Shaping an antibody to a DUF2513 domain-containing protein

A surface that mixes exposed greasy side chains with charges of both signs poses a chemical problem: a binder must cover the nonpolar patches without stripping water from charges it cannot satisfy. Our target, a DUF2513 domain-containing protein from Oceanithermus sp., offers such a surface across its helices, strands and loops.

The target sequence is: MELDWELFNSILKRVESMPPGDWLQLDDPLEVEHALLLRDGGLVELLDVSTHDGKAVVIKRLTLQGHNYLNHIRNETVYRKLKEYVAQSGGRFAFDVILALAKKYALGLMS

The starting antibody Fv is: VH: EVQLVQSGPELKKPGASVKVSCKASGYDFTKSPMNWVRQAPGQGLEWMGWISALLDSTTYADDFKGRFVFSLDTSVSTAYLQISSLKAEDTAVYYCERLLFGNNWGQGTLVTVSS VL: DIQVTQSPSSLSASVGDRVTITCITSTDIYSFLNWYQQKPGKVPKLLISGASRLKPGVPSRFSGSGSGTDFTLTISSLQPEDVATYYCLQTFTTPWTFGQGTKVEIK

Predicted complex (target, then binder):
Amino acid sequence: MELDWELFNSILKRVESMPPGDWLQLDDPLEVEHALLLRDGGLVELLDVSTHDGKAVVIKRLTLQGHNYLNHIRNETVYRKLKEYVAQSGGRFAFDVILALAKKYALGLMS
Amino acid sequence: EVQLVQSGPELKKPGASVKVSCKASGYDFTKSPMNWVRQAPGQGLEWMGWISALLDSTTYADDFKGRFVFSLDTSVSTAYLQISSLKAEDTAVYYCERLLFGNNWGQGTLVTVSS
Amino acid sequence: DIQVTQSPSSLSASVGDRVTITCITSTDIYSFLNWYQQKPGKVPKLLISGASRLKPGVPSRFSGSGSGTDFTLTISSLQPEDVATYYCLQTFTTPWTFGQGTKVEIK
Repeated sequence: MELDWELFNSILKRVESMPPGDWLQLDDPLEVEHALLLRDGGLVELLDVSTHDGKAVVIKRLTLQGHNYLNHIRNETVYRKLKEYVAQSGGRFAFDVILALAKKYALGLMS
Repeated sequence: EVQLVQSGPELKKPGASVKVSCKASGYDFTKSPMNWVRQAPGQGLEWMGWISALLDSTTYADDFKGRFVFSLDTSVSTAYLQISSLKAEDTAVYYCERLLFGNNWGQGTLVTVSS
Repeated sequence: DIQVTQSPSSLSASVGDRVTITCITSTDIYSFLNWYQQKPGKVPKLLISGASRLKPGVPSRFSGSGSGTDFTLTISSLQPEDVATYYCLQTFTTPWTFGQGTKVEIK
């Protein structure tokens, strides 16, 4: 399965838009796989609601790390540098590297 | 095979109540929320909201907060839509839809409200 | 609430014509948009999820495109069985919002 950085970002932004107590349900195989990776990366809390019909998840909320990542990429310079990294990777990036770079680029701007 | 079978058409007077049922089969009823969608005669689709047993959660669109109540009976895999204090503008077809994995719609229940 | 404006409200085209339907949203919804087909007297059918992902069993002449606020459903070669009303639905945030619908007819 090919990873899509903008799909990661769109899922996180959708979760951020939810009022407290709401949730995001995903049942598309590509979205589900991306959501599971976001959970593994510590950015969201989710429940596995898979059935015999297929895999599905419910994202309950962003974690603090998820909120922080989104705040970092709101900076246009950080977003652009990450986009360049992803483009140069040819779609073969590790999401944990994305998280580390987002933090590093954000910290570099604080100087 | 996933099936959603809704109760039959209803003819009601203003001020009455109606309870539409939606019996599900072919999937784990508790793991998928049930969507409710309204379509007035000759009109477009309106999302009414959803109810989930697993999440113990119900969400209503703004126009449907109040007189419209979603409920579930998980022992018989059935979702319900109750409408109280019926008005003429409540005349519509009401659909249940399995939220997960798409394309599983009940056949619709026509509720007609006339004096 | 997110407004979804669908256009045109109706259209008439010949068999084989390319048909384009648009939905515009009042705010960025990324790719959280679905397209539905409702044939006369039938229940709605999900054609496309996530703006562009064709559901299994949907003919390849259907395609979806767009992200952000501007979205398009295209029927590359209209067939008689495509006579229906088409709806977009934003699923970015509750309340979910349908477009007004586009009625497609054959000349």

Binder residues are marked HC for heavy chain or LC for light chain, and unmarked residues belong to the target. Numbering runs sequentially along each chain. All structures and binding changes here are computational predictions, not observations.

At the start, HC loops gather around target W23, Q25 and the stretch from V49 to A56. LC loops face the helix bearing S10 and R14, and reach the acidic D22, D28 and E31.

Trial 1 makes LC T91E/T93W. LC T91 hydrogen-bonds to target R14 through its backbone, while LC T93 only grazes R14 and S17. In this variant, the predicted interaction is greatly weakened, and the starting design remains the best design so far. No reliable binding arrangement emerges. The larger side chains may crowd the helix, but neither can be singled out.

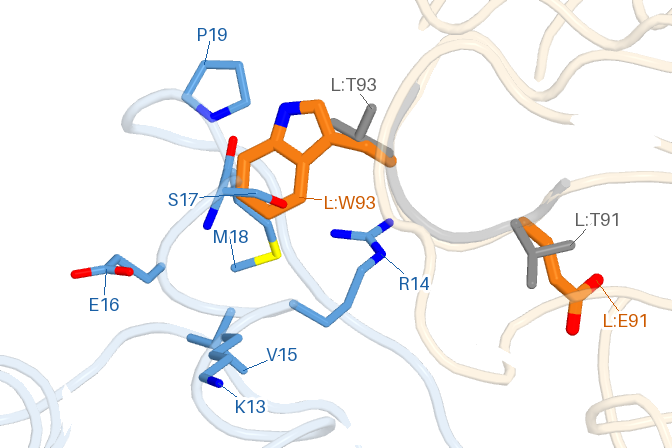
LC T91E/T93W is laid onto the earlier design's pose near target R14 and S17, with old side chains gray, new ones orange and target residues blue. Dashes in these pictures mark polar contacts in a single prediction; the text counts only contacts that most of the models share.

Trial 2 makes HC S52F with LC T91D. HC S52 rests against target W23, and LC T91 has its backbone bond to R14. The pair leaves the predicted hold tighter, and both are carried forward. HC F52 covers W23 and V58, while LC D91 keeps the backbone bond and adds a salt bridge to R14. Nonpolar burial and charge pairing could both contribute, apparently outweighing a few contacts lost elsewhere.

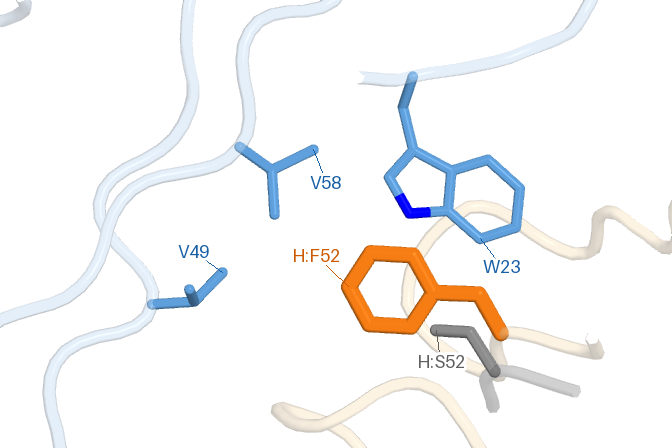
HC S52F is shown with target W23, V49 and V58.

Trial 3 makes HC L54V/S57V. HC L54 now lies against target L47, and HC S57 touches W23 and hydrogen-bonds to the G21 backbone. The variant is predicted to be less able to bind and is set aside. Both valines keep the nonpolar contacts, but the G21 bond disappears. Losing the hydroxyl or shortening the leucine could account for the drop.

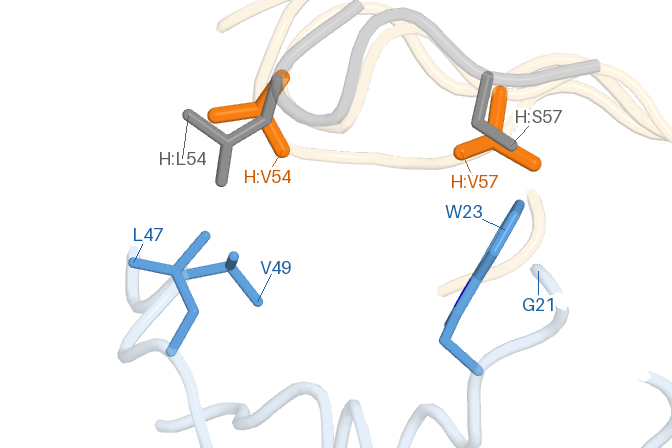
HC L54V/S57V is shown with target G21, W23, L47 and V49.

Trial 4 combines HC S57M with LC R53H/T94R. HC S57 contacts target G21 and W23, LC R53 forms salt bridges with D28 and E31, and LC T94 hydrogen-bonds to D22. The predicted effect on binding is strongly unfavorable, so none is kept. The complex has no dependable modelled structure. Disturbing several polar anchors at once may be too much, especially since histidine is shorter than arginine and mostly uncharged.

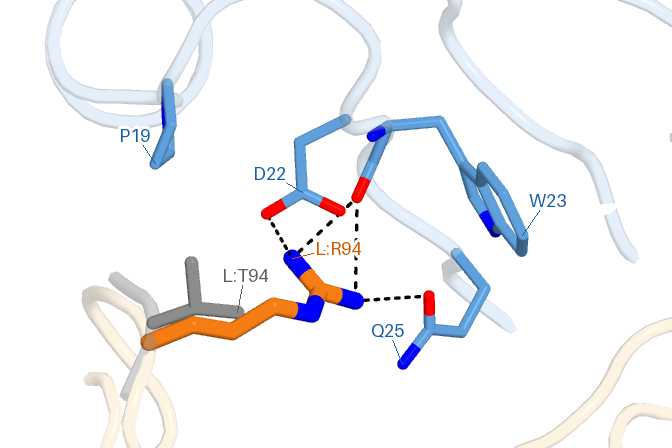
LC T94R is shown with target P19, D22, W23 and Q25.

Trial 5 makes HC L55Y/R98K. HC L55 touches target W23 and K60, and HC R98 pairs with D53. With these in place, the target is predicted to be engaged about as well as by the best design so far, which stands. HC Y55 extends its reach to L47 and V58, whereas HC K98 finds no lasting partner. Extra packing may offset the lost salt bridge, or both may matter little.

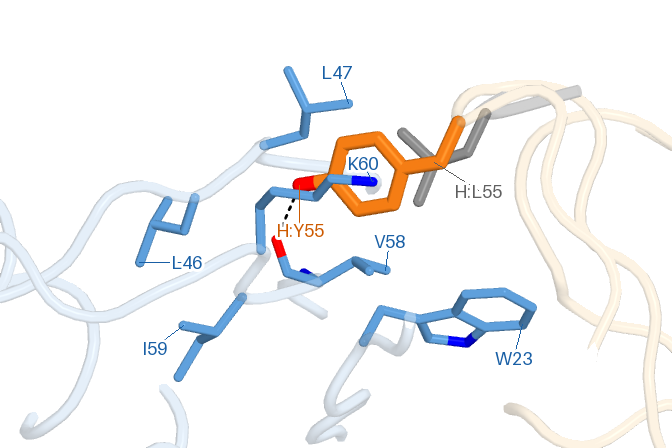
HC L55Y is shown with target W23, L47, V58 and K60.

Trial 6 makes HC F52M/T59H/L100M. HC F52 covers target W23 and V58, HC T59 hydrogen-bonds to D22, and HC L100 sits against Q25, D27 and A56. The predicted interaction is weakened, and the variant is dropped. HC H59 preserves the D22 bond, but HC M52 loses V58, HC M100 loses D27, and HC S57 releases G21. Flexible methionines may fill these spaces less well than the ring and branched chain they replace.

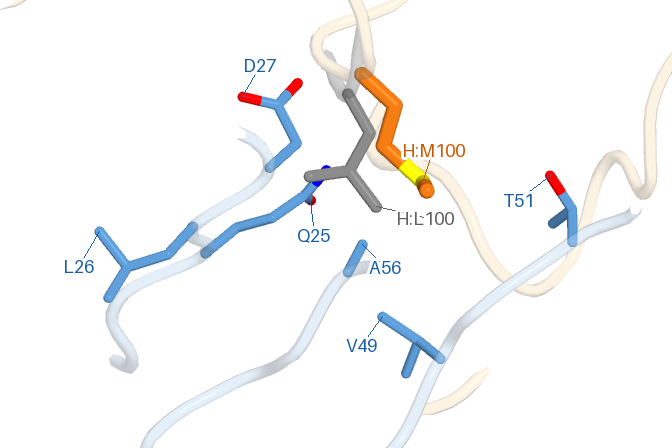
HC L100M is shown with target Q25, D27 and A56.

Trial 7 combines HC D28E with LC D91N/T93N. HC D28 brushes target T51, LC D91 has its backbone bond and salt bridge to R14, and LC T93 hydrogen-bonds to S17. The set leaves the predicted hold much as it was and is not adopted. LC N91 retains only the backbone bond, LC N93 still bonds to S17, and HC E28 settles against T51. HC K31 also regains a bond to the S50 backbone. The R14 salt bridge thus seems dispensable, or at least replaceable.

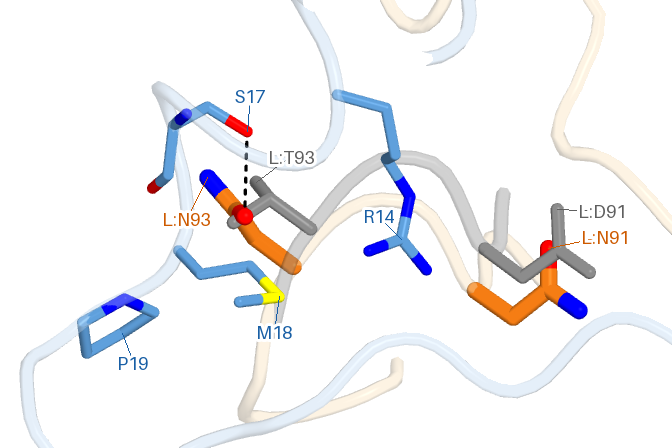
LC D91N/T93N is shown with target R14, S17, M18 and P19.

Trial 8 makes HC T30I alone, at a position with no persistent target contact. The variant is predicted to be better able to bind and becomes the best design so far. The isoleucine makes no persistent contact either, so contacts do not explain the gain. An indirect effect on the loop's shape is one possibility.

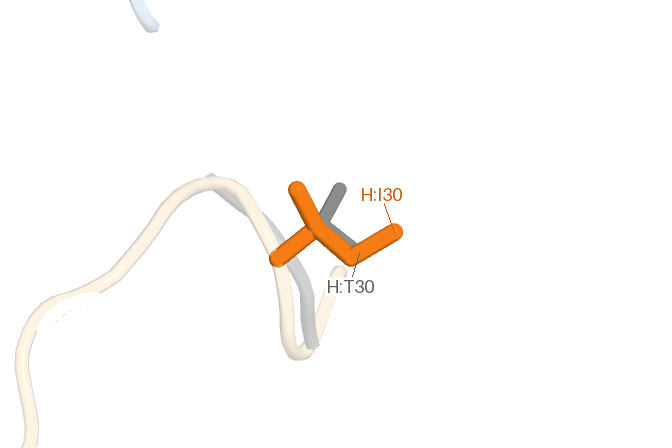
HC T30I is shown with no target residue close enough to draw.

Trial 9 combines HC D28T with LC F32W/F92Y. HC D28 skims target T51, LC F32 lies against S10 and R14, and LC F92 against K13, R14 and S17. The predicted effect is unfavorable, and the set is not kept. LC W32 hydrogen-bonds to S10 and spreads over I11, R14, L26 and E31, while HC T28 still only skims T51. LC Y92 gains a backbone bond to S17 but loses K13, and LC Y30 loses S10. Those losses may outweigh the tryptophan's broader footprint.

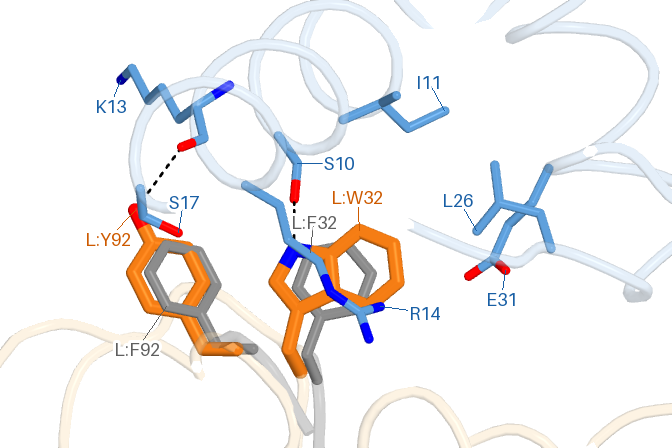
LC F32W/F92Y is shown with target S10, I11, K13, R14, S17, L26 and E31.

Trial 10 makes LC F92Y by itself, adding a hydroxyl to the ring that touches target K13, R14 and S17. The target is predicted to be engaged worse than by the best design so far, so phenylalanine stays. The tyrosine keeps that packing and shows hydrogen bonds involving K13 and R14, which leaves the decline unexplained by contacts. Perhaps, in these surroundings, the hydroxyl costs more to dehydrate than it repays.

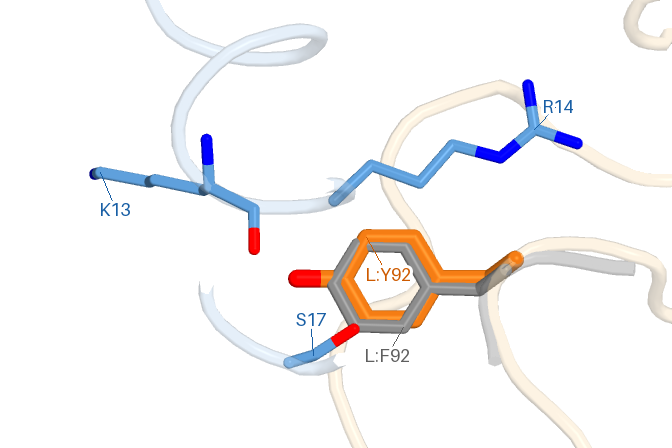
LC F92Y is shown with target K13, R14 and S17.

Trial 11 combines HC Y27W/F101H with LC T94S. HC Y27 grazes target D53, HC F101 nestles against D27 and the loop from D53 to A56, and LC T94 both touches and hydrogen-bonds to D22. The predicted interaction is greatly weakened, and the variant is discarded. HC W27 stays peripheral. HC H101 adds a bond to the G54 backbone but stops packing against D27, and LC S94 keeps only its hydrogen bond. Reduced nonpolar contact is a plausible cause, though these modest changes hardly explain so large a fall.

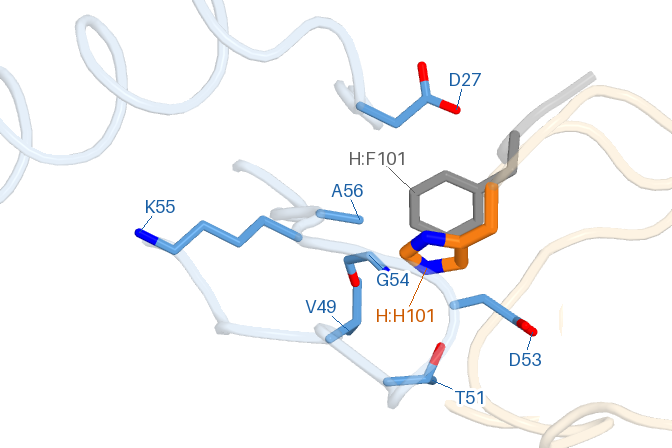
HC F101H is shown with target D27 and the loop from D53 to A56.

Trial 12 makes LC S31R/F32W/F92Y. LC S31 has no stable target contact, LC F32 touches target S10 and R14, and LC F92 touches K13, R14 and S17. The set leaves the predicted hold tighter, and all three are carried forward. LC R31 forms a salt bridge with D4. LC W32 hydrogen-bonds to S10 and packs against L7, S10, I11, R14, L26 and E31. LC Y92 contacts just R14, and LC Y30 shifts from K13 toward E6 and L7. Both aromatic substitutions also appeared in trial 9, so the arginine may help seat this loop, although the absence of HC D28T could matter too.

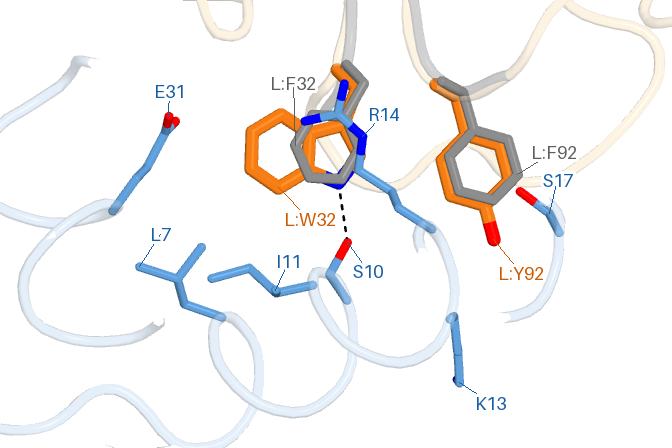
LC F32W/F92Y is shown with target L7, S10, I11, R14 and E31.

Trial 13 makes LC Y30E/D91K. LC Y30 covers target E6, L7 and S10, and LC D91 at this stage holds R14 through its backbone alone. The variant is predicted to be far less able to bind and is not retained. LC E30 manages only a hydrogen bond to S10, LC K91 keeps the backbone bond, and LC W32 loses L7. Besides the lost packing, repulsion is a likely culprit: glutamate now sits near D4 and E6, and lysine near R14.

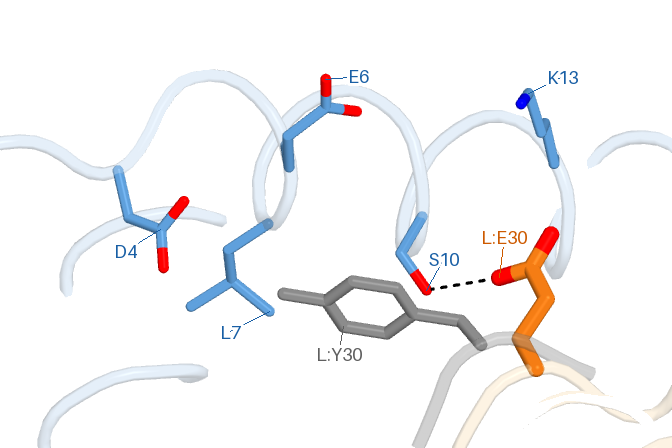
LC Y30E is shown with target D4, E6, L7, S10 and K13.

Trial 14 makes HC K31E/R98Y. HC K31 lies along target V49 and T51 and bonds to the S50 backbone, while HC R98 pairs with D53. The predicted effect is strongly unfavorable, and the best design so far is unchanged. No trustworthy docked structure results. Removing two positive charges and adding a negative one near this acidic loop probably hurts. The D53 bridge alone is an unlikely explanation, since trial 5 tolerated its loss.

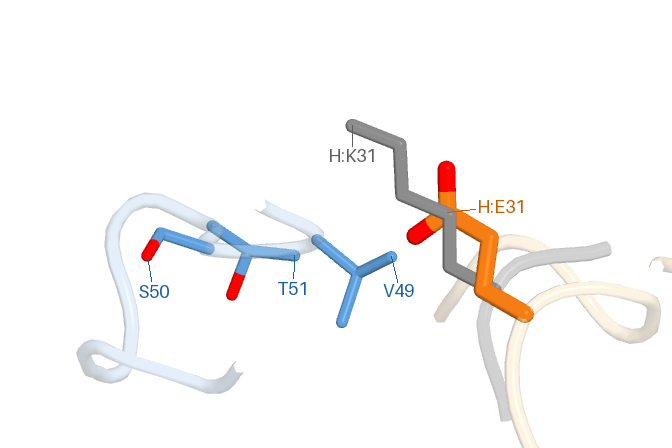
HC K31E is shown with target V49, S50 and T51.

Trial 15 makes HC W50V, replacing a ring that contacts target W23 and Q25. With it in place, the target is predicted to be engaged far worse than by the best design so far, so tryptophan stays. Valine reaches only W23, HC T59 loses its D22 bond, and even LC Y30 slips off E6 and L7. This single substitution suggests that the large ring helps position the whole interface.

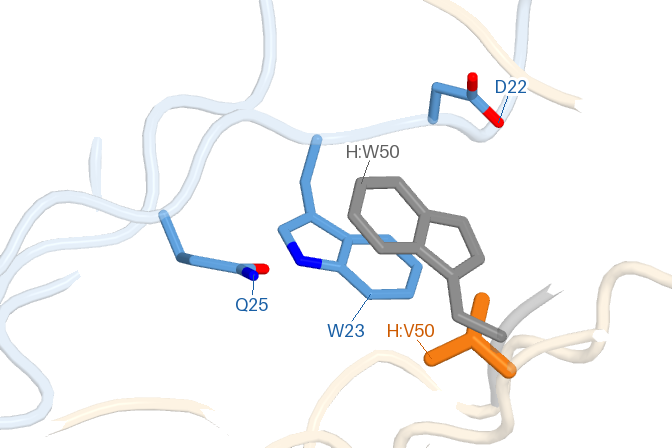
HC W50V is shown with target D22, W23 and Q25.

Trial 16 makes LC Y92T. The tyrosine rests against target R14 and bonds to it through its backbone. The predicted interaction is essentially preserved, and the substitution is not adopted. Threonine keeps the backbone bond without the packing, while LC W32 loses L26 and LC T93 loses a bond to S17. In this setting the ring appears to add little.

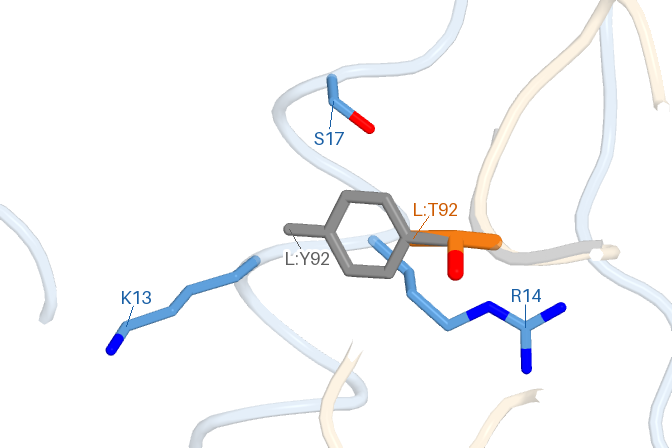
LC Y92T is shown with target K13, R14 and S17.

The best design overall is that of trial 12, carrying HC T30I/S52F and LC S31R/F32W/T91D/F92Y. It is predicted to bind far better than the start, with a confidently modelled interface.

Its sequence is: VH: EVQLVQSGPELKKPGASVKVSCKASGYDFIKSPMNWVRQAPGQGLEWMGWIFALLDSTTYADDFKGRFVFSLDTSVSTAYLQISSLKAEDTAVYYCERLLFGNNWGQGTLVTVSS VL: DIQVTQSPSSLSASVGDRVTITCITSTDIYRWLNWYQQKPGKVPKLLISGASRLKPGVPSRFSGSGSGTDFTLTISSLQPEDVATYYCLQDYTTPWTFGQGTKVEIK

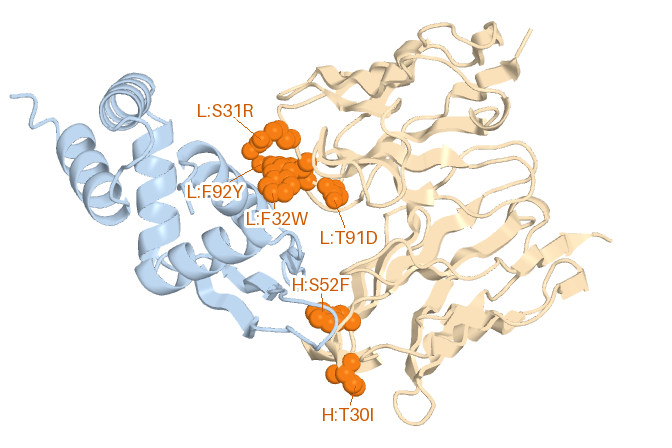
The whole final complex shows the target in pale blue, the binder in pale orange and side chains that differ from the start as orange spheres.

The predictions favor aromatic cover on both sides of this site. HC W50, the best-supported requirement, joins HC F52 around target W23, while HC L100 and F101 fill the space by D27 and the loop ending at A56. On the helix, LC Y30 and W32 do well in combination with LC R31. Isoleucine is favored at HC 30 for reasons that remain unclear.

Around this packing, the favored design places positive side chains at LC 31 for target D4, LC 53 for D28 and E31, and HC 98 for D53, with lysine at HC 31 beside S50. Small hydroxyl residues at HC 57, HC 59, LC 93 and LC 94 serve G21, D22 and S17. Near R14, short aspartate or asparagine suits LC 91, and LC 92 can do without a ring. Most of these preferences come from combined substitutions and are tentative. The predictions argue against shrinking HC W50, putting like charges next to the target's own, and crowding the small polar positions with bulky side chains.